# Fitting a nanobody to the face of a cupin domain

The surface this nanobody covers is built mostly from β-strands, with leucine and valine side chains lying among glutamates, and with loops and a short helical stretch at its margins. It belongs to a quercetin 2,3-dioxygenase C-terminal cupin domain-containing protein from Solirubrobacterales, and the sequence shown may be just one domain of it.

Target: MRTGEQLVDGRTGVQVVVLADAHDTGGAYGLLEVALPGGTCRSVGGRPAPLRLELEILHGHLLVDGDPLRAGDQVALAGDALARWTVEAGRGVLLLVEIRPGGHLRAAVQMLLDGD

Starting nanobody: EVQLVESGGGLVQPGGSLRLSCAASGVTYGTNTMGWFRQAPGKGREFVATHSSVSDRSRTNYADSVKGRFTISRDNAGNSVYLQMNSLRAEDTAVYYCLFLIYDEDDFFNFDFYWGQGTQVTVSS

Computed backbone of the complex, before any changes:
């Protein structure tokens, strides 16, 4: 993973931009911008690594286990807890994501791109 | 076509200040995140700062190496981003690049990623 790298999953249309890695933040976090296309419905999490995702919704609406999140909302999710992410058809979601600690950035990106 | 133009670089003594500007033209879609990155000779590109617009407010993130010395800001009337650099040090010497993330709000994510051409900052006695 390199700062400024863009990654796209061709199957799902999920896109990730790496803004900062652990080196940039003294190990505290990695920073991602993530785009989820409309109609996304997938499970995220369930990884054995002790990582947390701290999300902020920049644009659009995301449901996490049925709970609606809107632009400006923030939520923290444990990476080992499985959660269902749903995006309504017809409109995508743009997220700013901090991965804590920053050493888990690669695992978190893989979790966001691979889904099920 | 989106074009980004950086300005404000130059030669400055340690402890001095510079203000970088980056102006975008040709932007017809929304922009939520703008940022600054830098690259010193022989090193990889590194994160400096980002500014993300969220509704009617903003969120900023800074690299630890510049926190407290650099301030990112944005001109809401236009597609310009700024970096105020104070208390400059020799290790801040680099080419500074602006970054714009642009998305199409009315379509499914044409999430485009634009870099400027870079402006040189040199901190030396």
């Amino acid at each position: 993973m390199r700062t400024g790298e863009q990654l796209v999953d061709g199957r799902t249309g999920v896109q990730v931009v790496v803004l900062a890695d652990a080196h940039d933040t003294g190990g505290a976090y990695g920073l991602l911008e993530v785009a989820l296309p409309g109609g996304t419905c997938r499970s995220v999490g369930g990884r054995p690594a002790p990582l947390r995702l701290e999300l902020e919704i920049l644009h659009g609406h995301l449901l996490v286990d049925g709970d609606p999140l809107r632009a400006g909302d923030q939520v923290a999710l444990a990476g080992d807890a499985l959660a269902r992410w749903t995006v309504e058809a017809g409109r995508g979601v743009l997220l700013l994501v901090e991965i804590r600690p920053g050493g888990h950035l690669r695992a978190a990106v893989q979790m966001l791109l691979d889904g099920d | 076509e989106v074009q980004l133009v950086e300005s404000g670089g130059g030669l400055v003594q340690p402890g001095g200040s510079l203000r970088l500007s980056c102006a975008a033209s040709g932007v017809t879609y929304g922009t939520n995140t703008m940022g600054w990155f830098r690259q010193a000779p022989g090193k990889g590109r590194e994160f400096v700062a980002t500014h993300s617009s969220v509704s009617d407010r903003s969120r900023t993130n800074y690299a630890d190496s510049v926190k407290g010395r650099f301030t990112i800001s944005r001109d809401n009337a236009g597609n310009s981003v700024y970096l105020q650099m104070n208390s400059l040090r020799a290790e801040d010497t680099a080419v500074y690049y602006c970054l714009f993330l642009i998305y199409d709000e009315d379509d499914f994510f044409n999430f485009d990623f634009y870099w400027g051409q870079g402006t040189q900052v040199t901190v030396s006695s």

None of these binders has been made or assayed, so every structure and outcome is a prediction. Numbering runs sequentially along each chain and follows no antibody scheme. Target residues are labelled as such, and all others belong to the binder.

At the start, framework residues F37 and F47 cover target L19, CDR2 lies across target E56 and L58, and CDR3 reaches over target V17 and L94. Each step applies mutations chosen by a script to the running best, initially the starting nanobody.

## 1. V54S

Q: V54 in CDR2 rests against target E56 and L58. What happens when a small, polar serine replaces it?

A: The mutant is predicted to bind far more weakly and is dropped. S54 hydrogen-bonds to the backbone of target L58 but gives up valine's packing, while S52 leaves target L58 and N32 leaves target L94. In this setting, the new bond probably cannot repay the wider loosening.

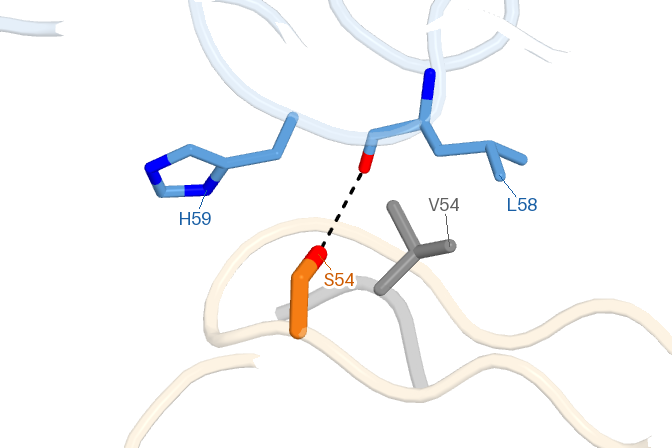
V54S near target L58 and H59, with the old binder laid onto the new pose, the old side chain gray, the new one orange and target residues blue. Here and below, any dashes link polar atoms that lie close in one sampled model; some don't hold up in repeat predictions, and the text doesn't count them.

## 2. R57S, Y103G, E105M

Q: R57 in CDR2 forms a salt bridge with target E56 and a hydrogen bond to the backbone of target G72. In CDR3, Y103 covers target H59 and L94, and E105 touches the same histidine. How do serine, glycine and methionine compare?

A: They underperform in silico and are discarded. S57 and G103 have no steady partners, and N61 loses its hydrogen bonds to target Y29 and E98. These losses may outweigh a new salt bridge from D106 to target R91, though no single mutation can be blamed.

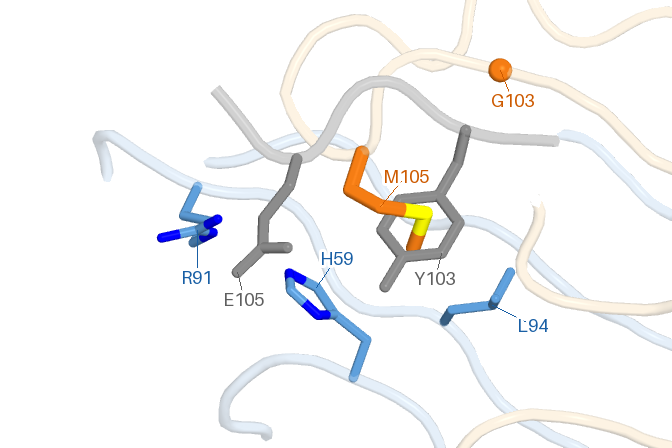
E105M and Y103G with target H59, R91 and L94.

## 3. N32Y, T33S, T50N

Q: In CDR1, N32 leans on target L94 and T33 hydrogen-bonds to target E33, while T50 in CDR2 grazes target L19 and L31. What comes of changing all three?

A: Predicted binding is much weaker, so the running best stands. Y32 adds a hydrogen bond to target H59 and S33 keeps the bond to target E33, yet Y103 loses target L94 and F113 loses target G4. The added ring may compete with Y103 for space.

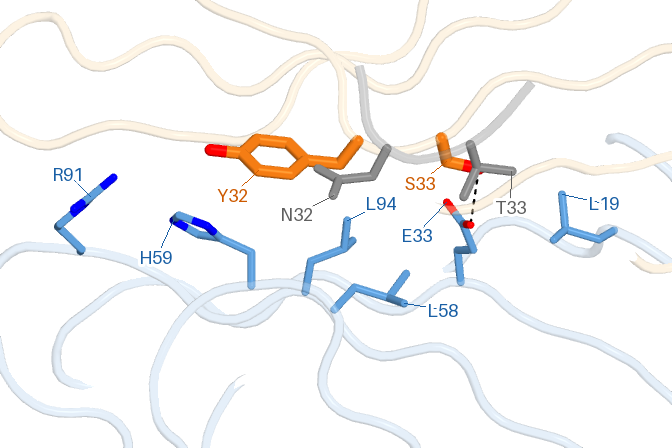
N32Y and T33S with target E33, H59 and L94.

## 4. F108P

Q: F108 in CDR3 only brushes the target loop from G90 to G92. Does proline, which restricts the backbone, make a difference?

A: Predicted binding is about the same, and the mutation is not kept. P108 meets target P37 and its backbone bonds to target Q15, while E105 gains a hydrogen bond to target H59. The added contacts bring no evident benefit.

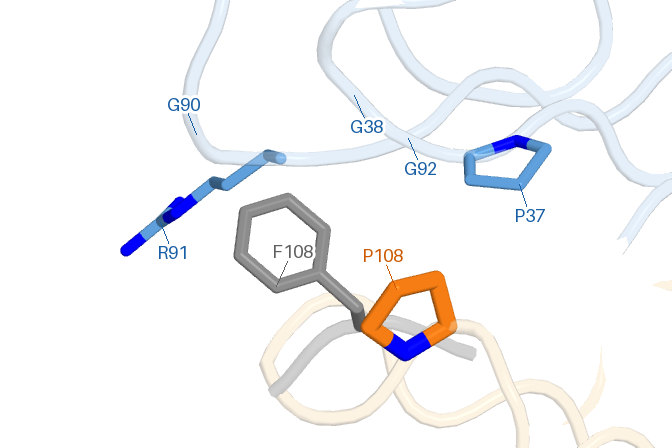
F108P with target P37, G90, R91 and G92.

## 5. S55G

Q: S55 in CDR2 makes glancing contact with target A71. What if its side chain is removed?

A: The design performs about equally in silico, and serine stays. G55 has no lasting contact, and F113 slips off target G4. The serine side chain seems to contribute little here.

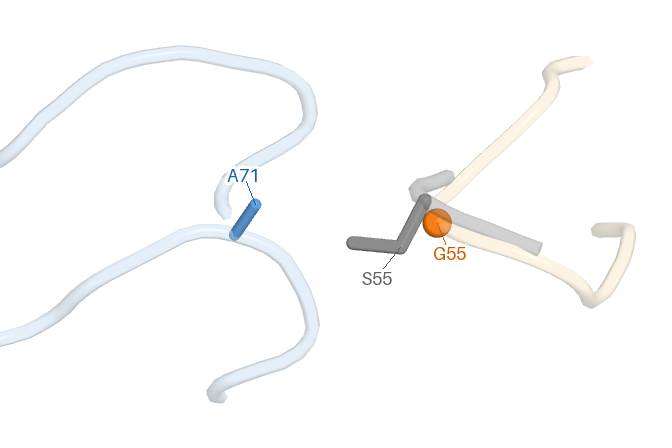
S55G beside target A71.

## 6. F108V

Q: F108 still skims target G90, R91 and G92. How does a compact, branched valine fare there?

A: There is little change in predicted binding, so phenylalanine remains. V108 settles against target G92, while S52 loses target L58. With proline also neutral, this position appears tolerant in the starting design.

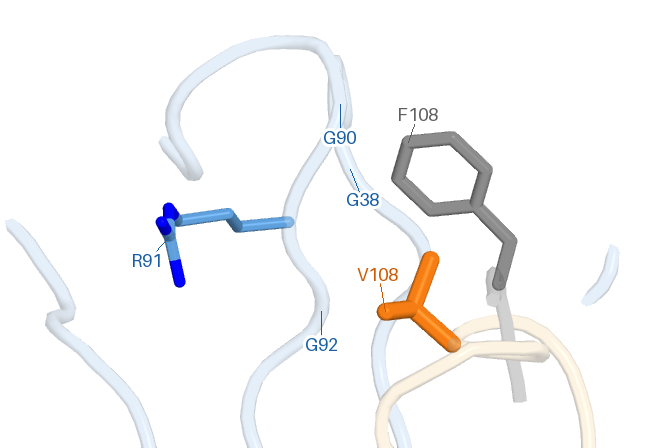
F108V with target G90, R91 and G92.

## 7. F113V

Q: F113, near the end of CDR3, lies against target G4 and V17. What does valine do in its place?

A: This design is predicted to bind more tightly and becomes the running best. V113 holds target V17 and touches target Q6 instead of G4, although Y103 comes off target H59. A smaller hydrophobic group may sit more comfortably against these strands.

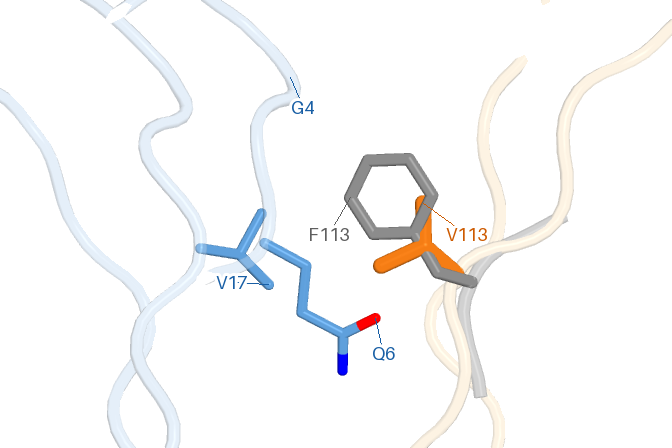
F113V with target G4, Q6 and V17.

## 8. S52N, Y103D, F111L

Q: S52 in CDR2 touches target L58, and Y103 touches target L94. F111 in CDR3 spans target V17, E33, A35 and L94, its backbone bonded to target Q6. What follows from asparagine, aspartate and leucine?

A: The trio roughly ties the running best in silico and is set aside. N52 reaches target L96, D103 trades packing for a salt bridge with target R91, and L111 covers much the same patch as phenylalanine. F108 loses contacts it now has with target H59 and G92, so gains and losses may cancel.

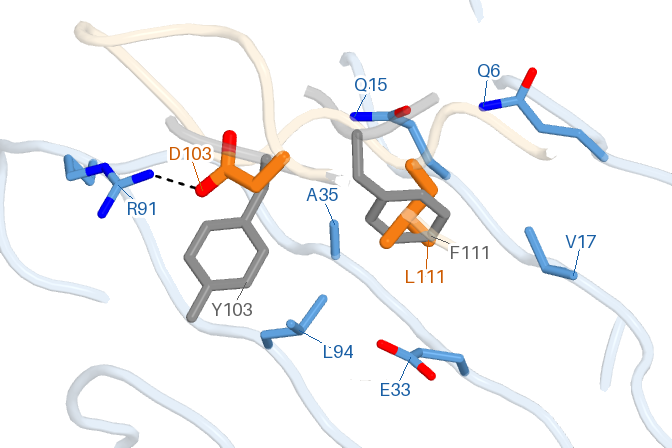
F111L and Y103D with target V17, E33, A35, R91 and L94.

## 9. E105M, F108Y, F111W

Q: In the running best, E105 has no steady partner, F108 lies on target H59, G92 and L94, and F111 covers the patch around target A35. What do methionine and two enlarged aromatics bring to CDR3?

A: Modelled binding hardly moves, and none is retained. M105 touches target H59, Y108 makes no stable contact, and W111 covers the patch without the backbone bond to target Q6. That patch apparently accepts large side chains of different shapes.

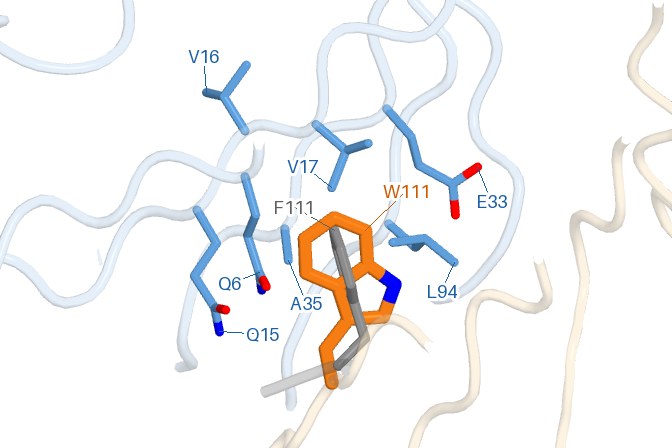
F111W with target Q6, V17, E33, A35 and L94.

## 10. S52M, R59Y, F108Y

Q: S52 adjoins target L58, and F108 meets target H59, G92 and L94. R59 in CDR2 forms salt bridges with target E56 and E98 while lying over target L96. How do a methionine and two tyrosines perform?

A: They underperform badly in silico and are rejected. No reliable pose emerges, so new contacts cannot be read. Removing the positive charge between the target glutamates is a plausible cause, but R59Y is not tested alone.

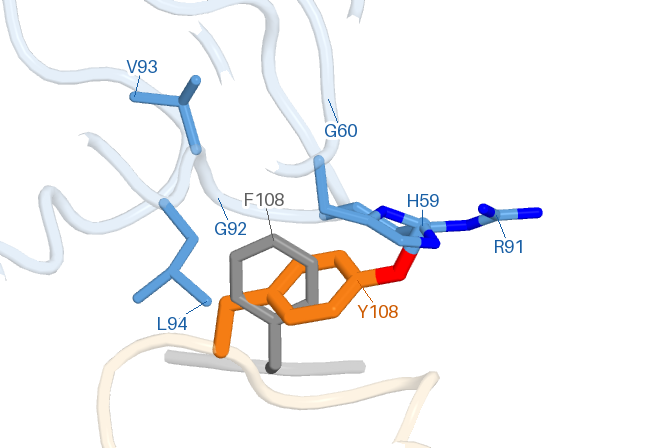
F108Y with target H59, G92 and L94.

## 11. S53T, V54S, F109I

Q: In CDR2, S53 grazes target L58 and V54 rests on target E56 and L58. F109 in CDR3 touches target P37 and bonds through its backbone to target Q15. What does this combination do?

A: It outperforms the running best in silico, and all three mutations are carried forward. S54 hydrogen-bonds to target E56 while staying against target L58, T53 remains marginal, and I109 has no steady contact. N32 gains a bond to the backbone of target L58 and Y103 gains one to target H59, though R57 loses its salt bridge. The contrast with step 1 suggests that the value of serine at 54 depends on the surrounding sequence.

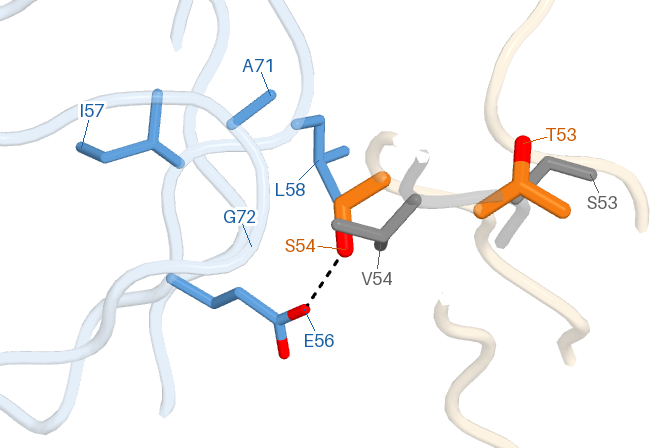
V54S and S53T with target E56 and L58.

## 12. T33F, R57D, F111S

Q: T33 bonds to target E33, R57 bonds to the backbone of target G72, and F111 covers target V17, A35 and their neighbours. What happens with phenylalanine, aspartate and serine?

A: The design is predicted to bind far more weakly, has no trustworthy pose, and is dropped. Losing the threonine hydroxyl, placing a negative charge near target E56 and uncovering a hydrophobic patch could each contribute.

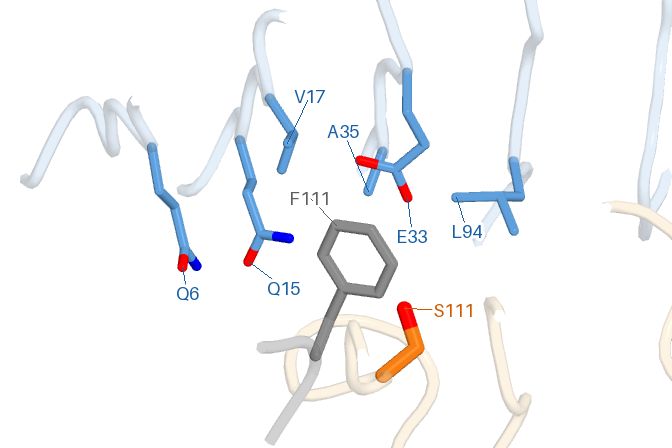
F111S with target V17, E33, A35 and L94.

## 13. S54I, Y103H, V113F

Q: S54 hydrogen-bonds to target E56, Y103 bonds to target H59 and covers target L94, and V113 touches target V17. How do isoleucine, histidine and the original phenylalanine compare?

A: The set underperforms by a wide margin in silico and is not adopted. I54 packs without a hydrogen bond, and H103 scarcely reaches target L94. R57 regains its salt bridge, but N32 and D106 lose bonds to target L58 and H59 respectively, and L101 leaves target V17. The cost may be spread across the loops.

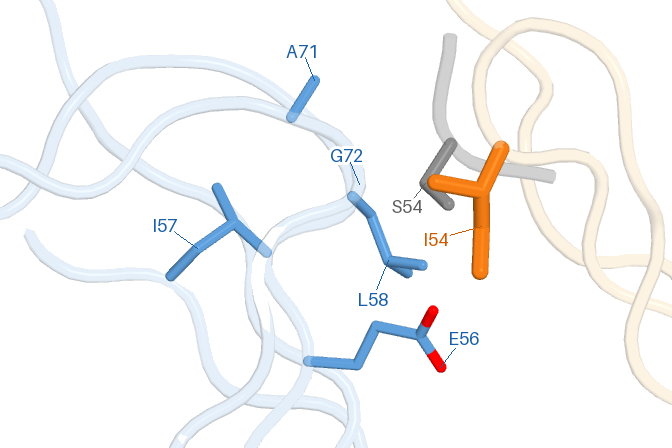
S54I with target E56 and L58.

## 14. R57K

Q: R57 donates a hydrogen bond to the backbone of target G72. What changes with lysine, which is also positive?

A: Predicted binding stays level, and arginine is kept. K57 makes the same bond and rests against that glycine, so either long, basic side chain seems to serve.

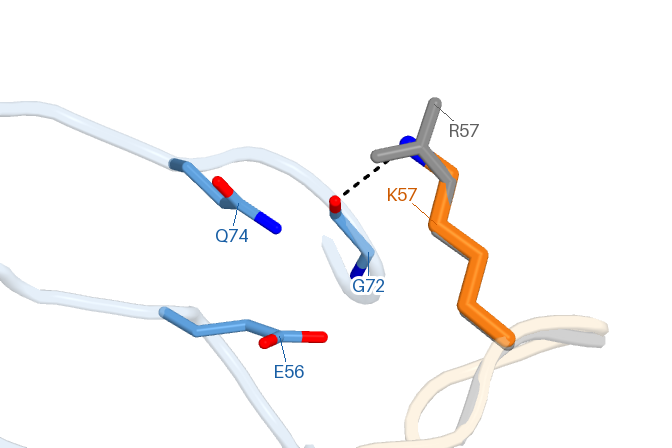
R57K with target E56, G72 and Q74.

## 15. D112F

Q: D112 in CDR3 only just reaches target Q6. Does exchanging its charge for an aromatic ring matter?

A: The two designs are about even in silico, and aspartate stays. F112 is equally peripheral, which probably leaves its ring little target surface to bury.

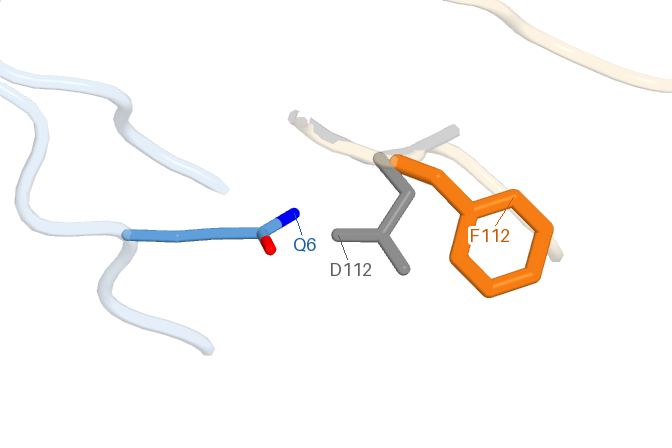
D112F beside target Q6.

## 16. T53M, S55I, F111H

Q: T53 brushes target L58, S55 now rests on target A71, and F111 spans target Q15, V17, E33, A35 and L94. What do methionine, isoleucine and histidine offer?

A: Computed binding is essentially unchanged, as is the running best. M53 and I55 keep the old contacts. H111 hydrogen-bonds to target E33 but releases target Q15 and V17, and S54 loses its bond to target E56. The new polar contact may help offset these losses.

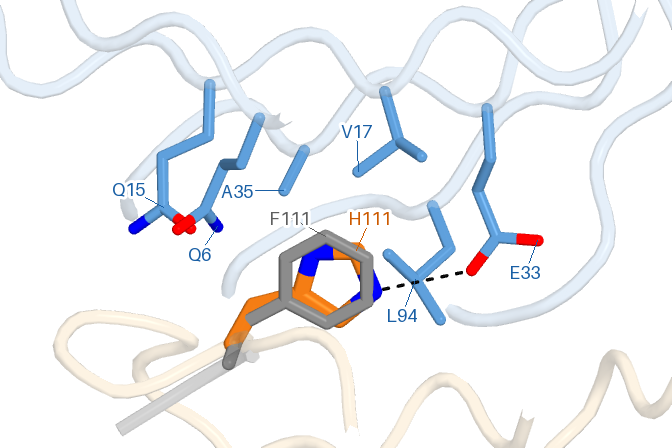
F111H with target Q15, V17, E33, A35 and L94.

## 17. T50R, S52D, L101M

Q: In CDR2, T50 sits against target L19 and S52 against target L58, while L101 in CDR3 covers target V17 and E33. What results from two new charges and a methionine?

A: Much weaker binding is predicted, and the mutations are discarded. R50 forms a salt bridge with target E33 and M101 extends to target L19, but N32 and S54 lose their hydrogen bonds. Burying charges beside target leucines may cost more than the salt bridge returns.

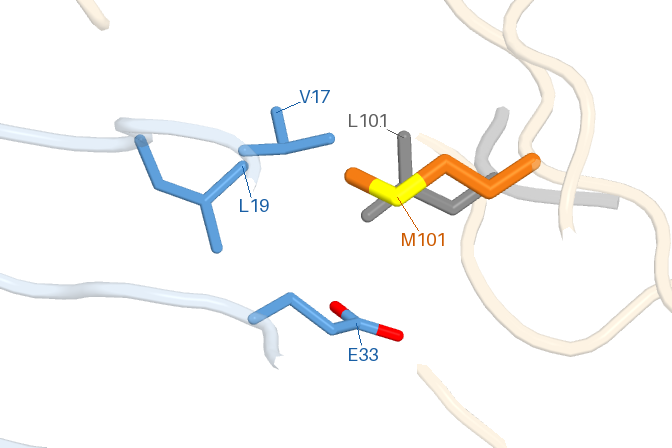
L101M with target V17, L19 and E33.

## The overall best

The design from step 11, carrying S53T, V54S, F109I and F113V, finishes on top. It is predicted to bind far more tightly than the start, with a confidently modelled interface.

Final nanobody: EVQLVESGGGLVQPGGSLRLSCAASGVTYGTNTMGWFRQAPGKGREFVATHSTSSDRSRTNYADSVKGRFTISRDNAGNSVYLQMNSLRAEDTAVYYCLFLIYDEDDFINFDVYWGQGTQVTVSS

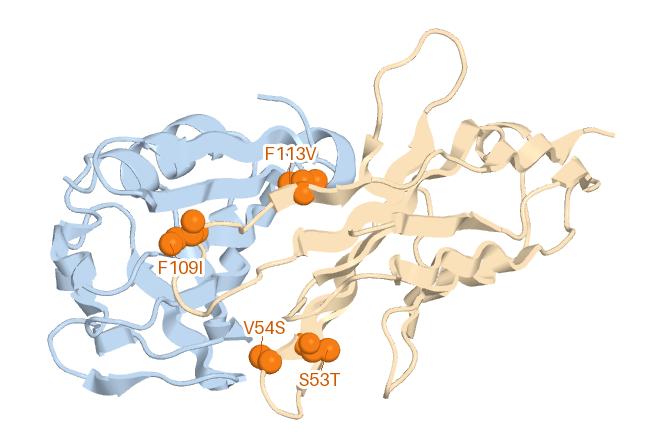
The final complex, with the target pale blue, the binder pale orange and side chains that differ from the start as orange spheres.

## What this target wants from a binder

The predictions favor hydrophobic cover over target V17, L19, A35 and L94, supplied by F37, F47, L101, F108, F111 and V113. Valine over phenylalanine at 113 is the only gain traced to a single mutation. Designs with leucine, tryptophan or histidine at 111 hold level, suggesting that bulk matters there more than exact shape.

Around that cover, the favored design meets the target's glutamates with donors and positive charge: T33 for target E33, S54 and R59 for target E56, and R59 and N61 for target E98. Y103 bonds to target H59, and arginine or lysine at 57 reaches target G72. Serine at 54 is favored only alongside other mutations, while positions 55 and 112 appear tolerant.

The predictions disfavor combinations that remove the positive charge at 57 or 59, strip 103 or 111 down to a tiny residue, put aromatics at 32 or 33, or add charges at 50 and 52. These warnings come from grouped mutations, so each is tentative. Across the steps, a new hydrogen bond or salt bridge does not by itself mean tighter predicted binding, especially when neighbouring contacts are lost.